Mutating a minibinder against an Oceanospirillales thioesterase

The target is a thioesterase from Oceanospirillales, possibly a single domain of it: MIQLIRYALMIVRCPWRPRRDPFGVTTTTFRVMPWDCDLNLHLTNTRYPMWLDLCRVQSFFEIGMIPLVFKQGWRSVIASQTMSFIREIKPFAKVVVEGRVVYWDRKYVYTEHRFLVDGKLHCKTLARVAMIRGNRVRSFDSLLKAIDVYNDEPEGNYEAMTPSAEVTAKINLLNAKRDAELAH

The starting design is a 63-residue helical minibinder: MSKDEEILRVFERILEEVAKRNNEMAQKIAEYLMMRIMKVFLGEEDEDEVLRLARKVLDLMEQ

The site centers on a largely hydrophobic, helical stretch of the target that includes Leu54, Val57, Phe60, Phe61, Ile66, Pro67 and Phe70. Around it lie a loop bearing Trp16 and strands bearing Thr28 to Phe30, Arg75 and Ser76. The binder faces it with its second and third helices.

Every structure and binding outcome here is a computational prediction, not a measurement. Each mutant is compared with the parent sequence, meaning the best design so far.

What does L60D do? Binder Leu60, in helix 3, rests against target Trp16, Pro67 and Phe70. Result: the mutation is predicted to be harmful. The binder shifts, and aspartate keeps only Pro67. A short, charged side chain is probably a poor cover for these nonpolar rings.

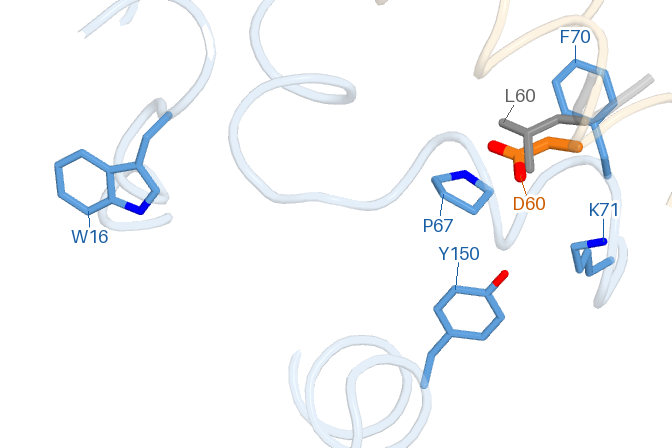
L60D beside target Trp16, Pro67 and Phe70, with the old side chain gray, the new one orange and target residues blue. Throughout, dashed lines are the polar contacts of just the one model drawn; only those that persist from model to model count as bonds in the text.

How does K56R fare? Binder Lys56, also in helix 3, lies against target Trp16. Result: it scores level with the parent sequence. The pose moves, but arginine still meets Trp16, so one long, positive side chain seems as good as the other.

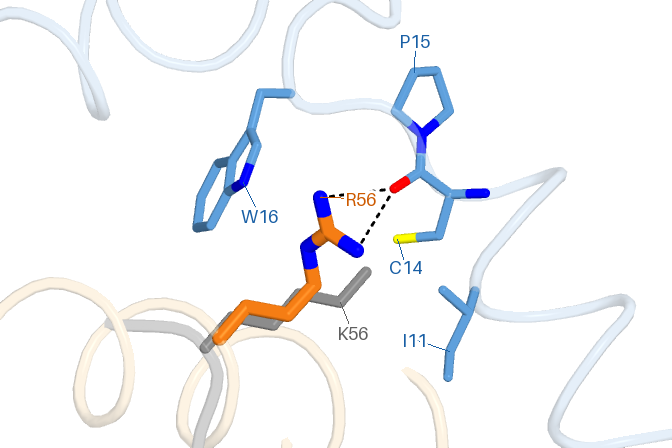
K56R with target Cys14, Pro15 and Trp16.

What about K56Y, which puts a ring in place of that lysine on target Trp16? Result: the mutant is superior by the score and becomes the parent sequence. In a shifted pose, tyrosine lies along target Arg13, Cys14 and Pro15, and binder Asp59 forms a salt bridge with target Arg13. Binder Met25 and Ala26 give up some contacts, but the broad ring may cover the loop well enough to compensate.

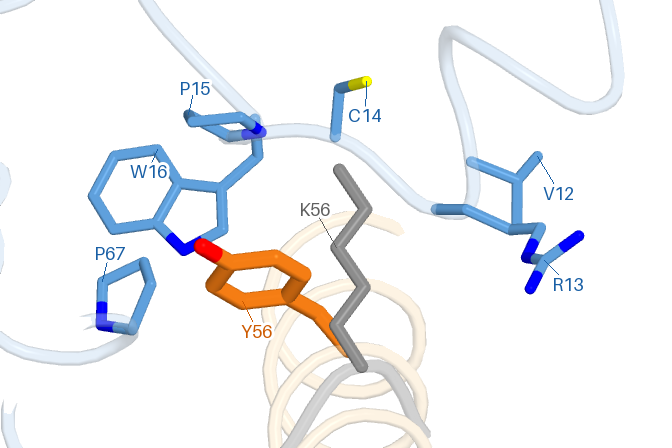
K56Y with target Arg13, Cys14, Pro15 and Trp16.

Does R55K matter? Binder Arg55, in helix 3, has no lasting contact with the target. Result: the swap is predicted to be harmless. Lysine keeps the charge and also stays clear of the target. The binder's Asp59 salt bridge disappears without evident cost.

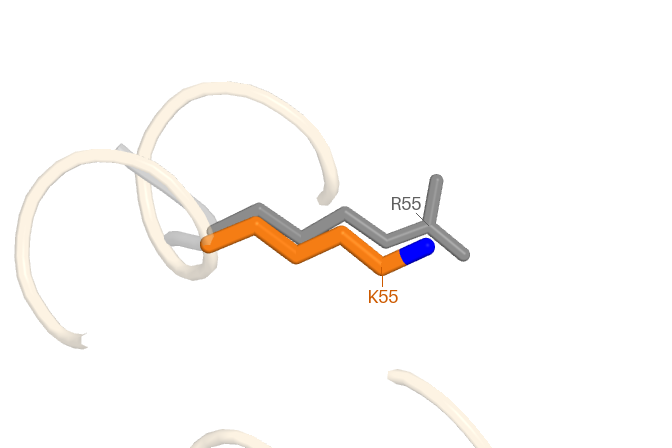
R55K, with no target residue near enough to draw.

What happens with K28S? Binder Lys28, in helix 2, now forms a salt bridge with target Asp53. Result: the score is essentially unchanged. Serine loses the bridge and only grazes target Val57. The ion pair may be worth little because water competes for both charges.

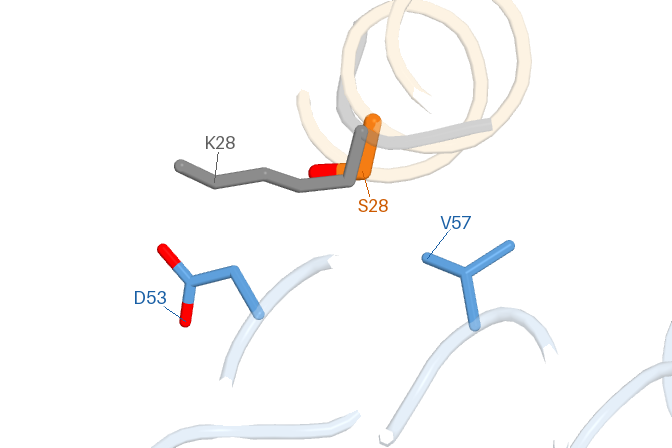
K28S with target Asp53 and Val57.

And K28N, replacing the same partner of target Asp53 with an amide? Result: this is predicted to be neutral too. Asparagine just brushes target Leu54 and Val57, further suggesting that the bridge is dispensable.

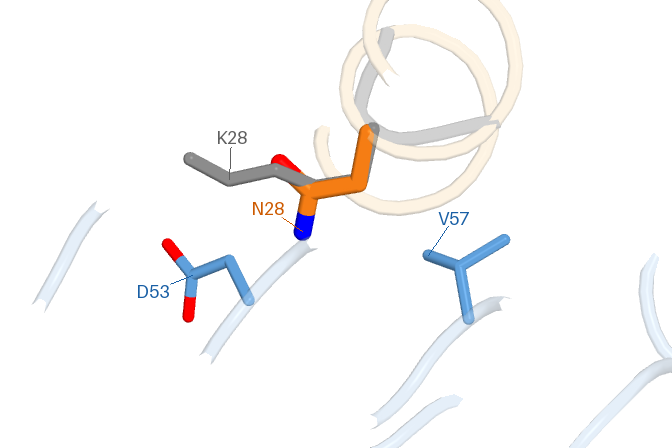
K28N with target Asp53 and Val57.

How does K39Q compare? Binder Lys39, in helix 2, hydrogen bonds to the backbone of target Thr29. Result: it scores about the same, and Lys39 stays. Glutamine makes the same bond from a shifted pose, so a donor with enough reach appears sufficient, charged or not.

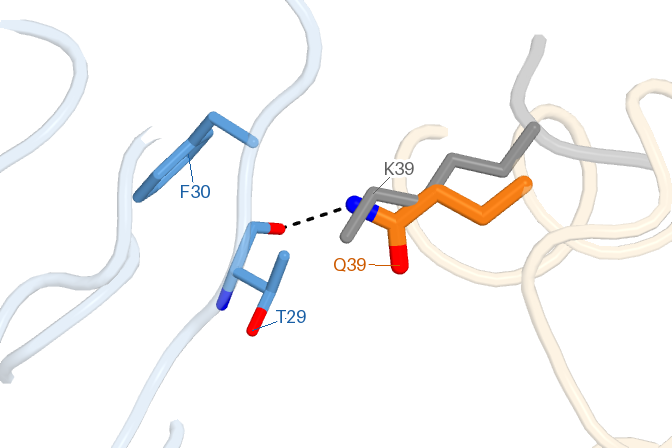
K39Q with target Thr29 and Phe30.

What does M25W do? Binder Met25, in helix 2, nestles against target Phe60 and Val69. Result: it is expected to reduce affinity. Tryptophan keeps both contacts and adds target Arg75 and Ser76, so the contacts do not explain the loss. The rigid ring may simply fit less comfortably than flexible methionine.

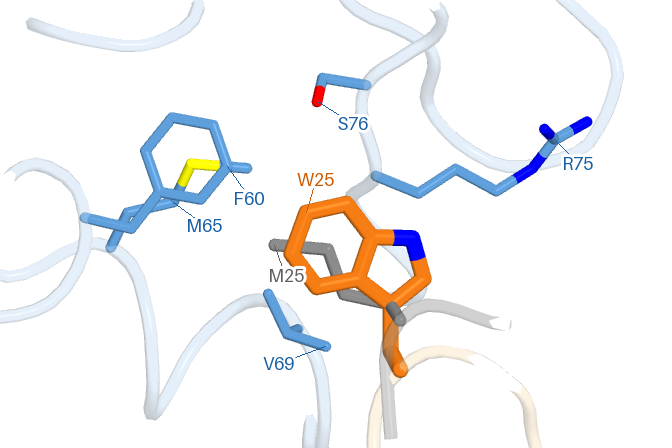
M25W with target Phe60, Val69, Arg75 and Ser76.

What of K39Q/L53K/D59K/Q63N? In the parent sequence, Lys39 bonds to target Thr29, Leu53 in helix 3 touches target Trp16 and Phe61, Asp59 pairs with target Arg13, and terminal Gln63 bonds to target Lys71. Result: the mutant scores far below the parent sequence. Binder Gln39 keeps its bond and Lys53 still meets both rings, but Lys59 has no steady partner and Asn63 scarcely reaches target Lys71. K39Q was neutral alone, and the others cannot be separated. Placing charge against the aromatic rings is one plausible cause.

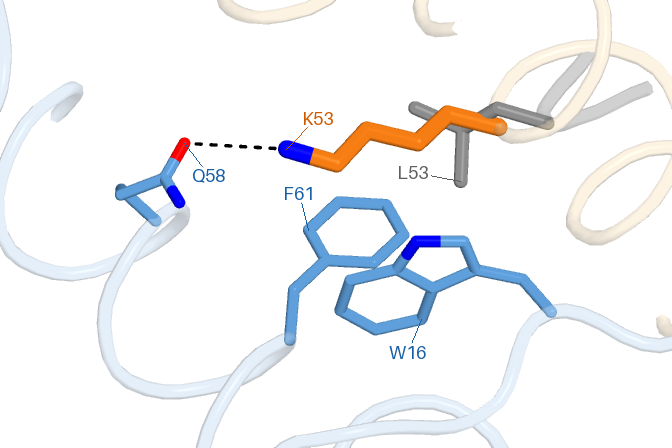
L53K, one of this mutant's changes, with target Trp16, Gln58 and Phe61.

How does Y32Q fare? Binder Tyr32, in helix 2, sits against target Leu54, Val57, Gln58 and Phe61. Result: it is predicted to destabilize the complex severely. The binder can no longer be placed with confidence, so no new contacts can be read. Glutamine presumably lacks the broad surface that spans this part of the target helix.

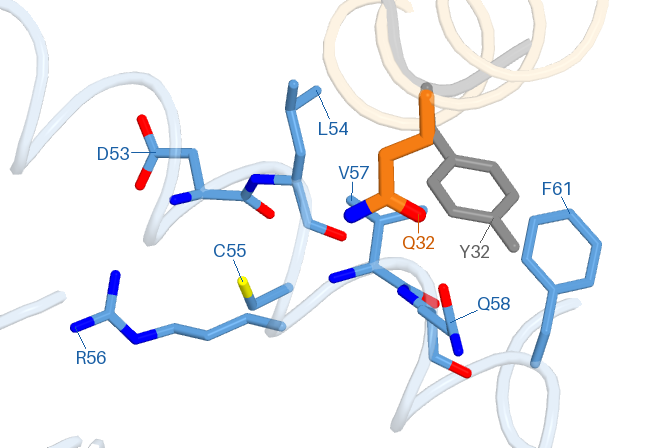
Y32Q laid onto the parent sequence's pose, with target Leu54, Val57, Gln58 and Phe61.

What happens with E12A/K28S/L53M/Q63N? Binder Glu12, in helix 1, has no regular target contact, while Lys28 pairs with target Asp53, Leu53 touches target Trp16 and Phe61, and Gln63 bonds to target Lys71. Result: the set is expected to enhance affinity, and all four mutations enter the parent sequence. Binder Ala12 stays off the interface, Ser28 skims target Val57, Met53 keeps both rings, and Asn63 bonds to target Lys71 through its backbone. Binder Leu60 also gains target Ile66. Methionine may adapt well to the rings, but no single mutation can take the credit, and K28S alone was neutral.

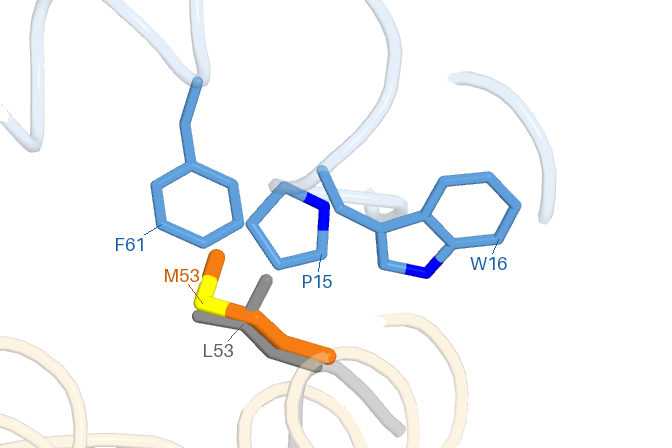
L53M, one of this mutant's changes, with target Pro15, Trp16 and Phe61.

What about M25V/E31I/M35Y/R36Y, all in helix 2? Binder Met25 touches target Phe60, Val69 and Arg75, Glu31 grazes target Leu54, Met35 lies on target Thr28, Phe30 and Leu54, and Arg36 has no fixed partner. Result: the mutant is greatly inferior by the score. Binder Val25 and Ile31 keep the old contacts, Tyr35 loses target Thr28, and Tyr36 hydrogen bonds to target Gln58. The pose shifts, and binder Ile29 parts from target Phe61. Together, the new shapes may unseat the helix, though the blame cannot be narrowed to one.

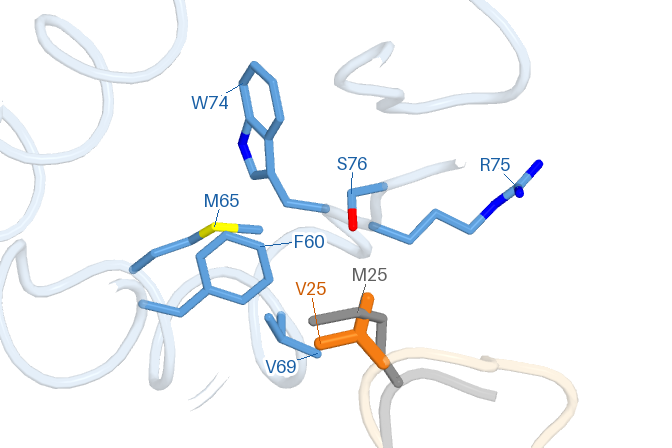
M25V, one of this mutant's changes, with target Phe60, Val69 and Arg75.

What does I29D do? Binder Ile29, in helix 2, fits among target Phe61, Ile66 and Phe70. Result: it is predicted to be very harmful, and no reliable binding arrangement emerges. Burying aspartate here would strip water from its charge with nothing to pair it with, a likely reason.

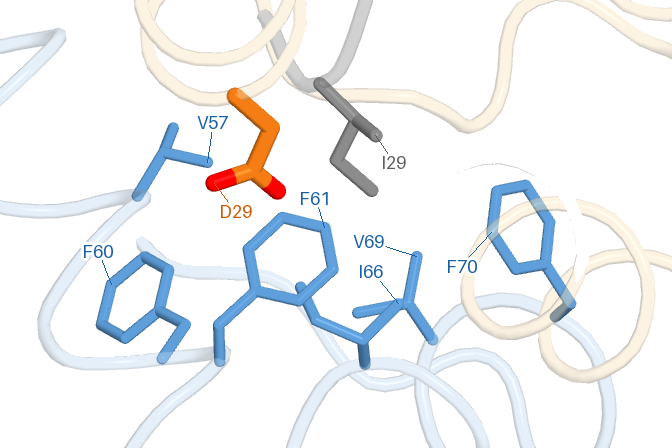
I29D laid onto the parent sequence's pose, with target Phe61, Ile66 and Phe70.

How does M53E compare? Binder Met53 contacts target Trp16 and Phe61. Result: it scores far below the parent sequence. Glutamate keeps only Phe61, and binder Tyr56 also loses its contact with target Trp16. The charge seems to disturb the nonpolar cluster around that tryptophan.

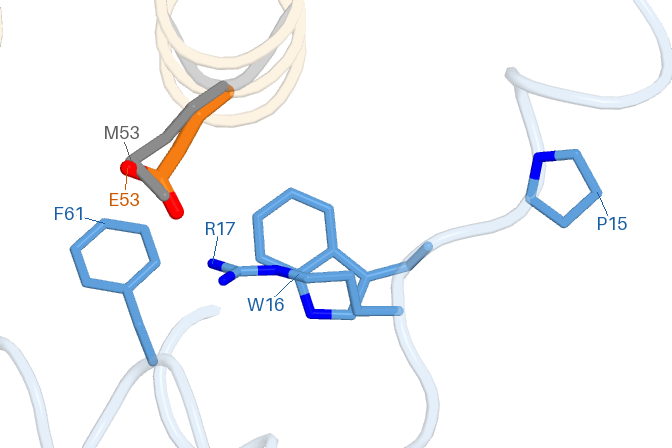
M53E with target Pro15, Trp16 and Phe61.

Does E47P matter? Binder Glu47, near the start of helix 3, makes no steady target contact. Result: it is predicted to stabilize the complex and joins the parent sequence. Proline is just as detached from the target, so contacts offer no explanation. Proline often suits a helix's first turn and may steady the binder's own fold.

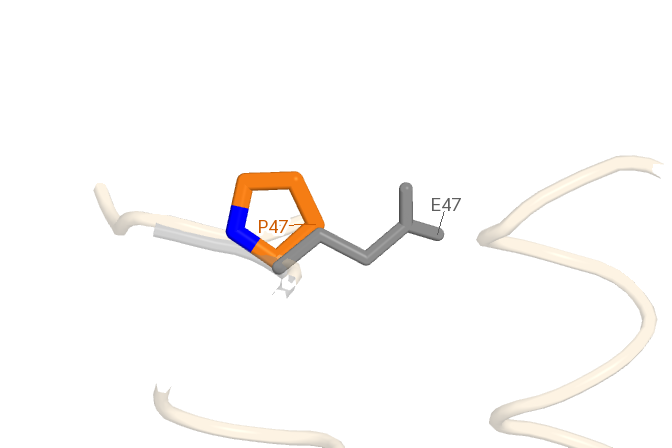
E47P, with no target residue near enough to draw.

What happens with Y56K, restoring the original lysine? Binder Tyr56 by now rests on target Trp16 and Pro67. Result: the reversion is expected to reduce affinity sharply. Lysine only brushes target Cys14, and binder Ala26 and Leu60 lose their respective links to target Phe70 and Lys71. A slender chain apparently cannot replace the ring's packing surface.

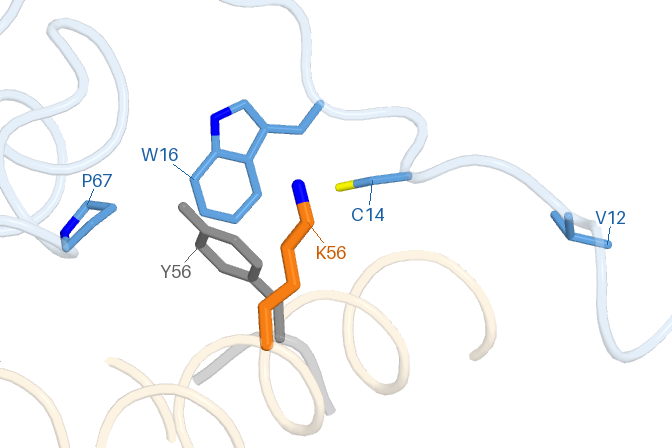
Y56K with target Cys14, Trp16 and Pro67.

What does M53E do now that the binder carries Pro47? Binder Met53 still touches target Trp16 and Phe61. Result: once more the mutant is much inferior by the score. The pose shifts, glutamate has no steady contact, and binder Ala26, Tyr32 and Tyr56 each lose a target partner. Both backgrounds suggest that this spot is unsuited to an acid.

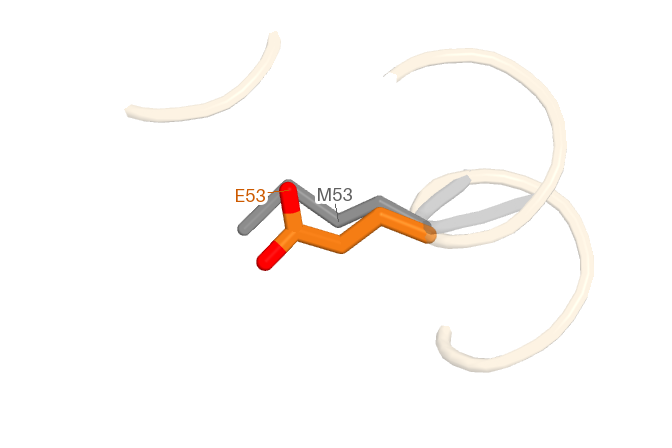
M53E with the parent sequence laid onto the new pose and no target residue near enough to draw.

How does Y56T fare, with threonine replacing the ring on target Trp16 and Pro67? Result: it is predicted to be harmful. Threonine keeps Trp16 but not Pro67, and binder Leu60 loses target Ile66. As with lysine, the likely shortfall is a broad, flat surface.

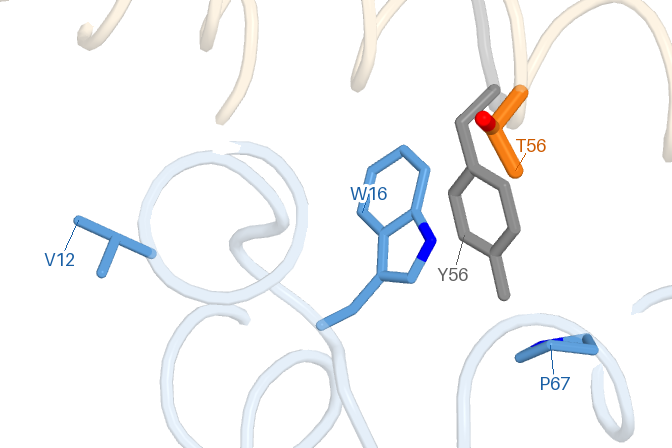
Y56T with target Trp16 and Pro67.

The best design overall carries E12A/K28S/E47P/L53M/K56Y/Q63N and scores far above the start, with a confidently predicted interface: MSKDEEILRVFARILEEVAKRNNEMAQSIAEYLMMRIMKVFLGEEDPDEVLRMARYVLDLMEN

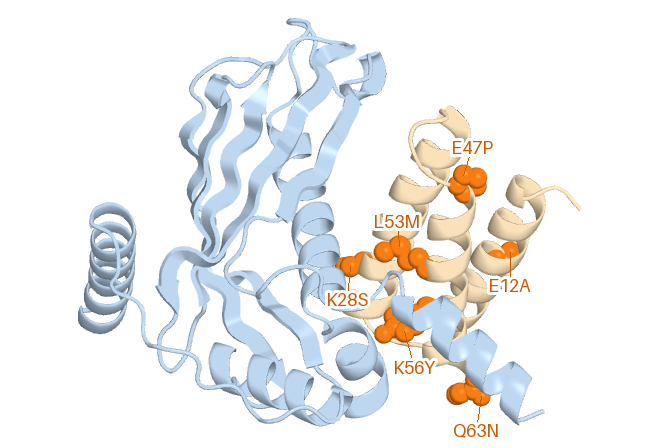
The final complex, with the target pale blue, the binder pale orange and side chains that differ from the start as orange spheres.

For this target, the predictions favor a continuous nonpolar face across two helices. On binder helix 2, that means a hydrophobic Ile29 among target Phe61, Ile66 and Phe70, and an aromatic Tyr32 across target Leu54 to Phe61. Methionine is preferred to tryptophan at binder position 25. Binder Met35 covers target Thr28, Phe30 and Leu54, though it was never changed alone.

On helix 3, they favor methionine or leucine at 53 against target Trp16 and Phe61, tyrosine at 56 by target Trp16 and Pro67, and leucine at 60 over target Pro67 and Phe70. Proline at 47 is predicted to help from outside the interface.

The polar edges look more forgiving: binder position 39 accepts lysine or glutamine as a donor to target Thr29, and the salt bridges to target Asp53 and Arg13 appear optional. The changes to avoid, by these predictions, are acids at binder positions 29, 53 and 60, and giving up the rings at 32 and 56.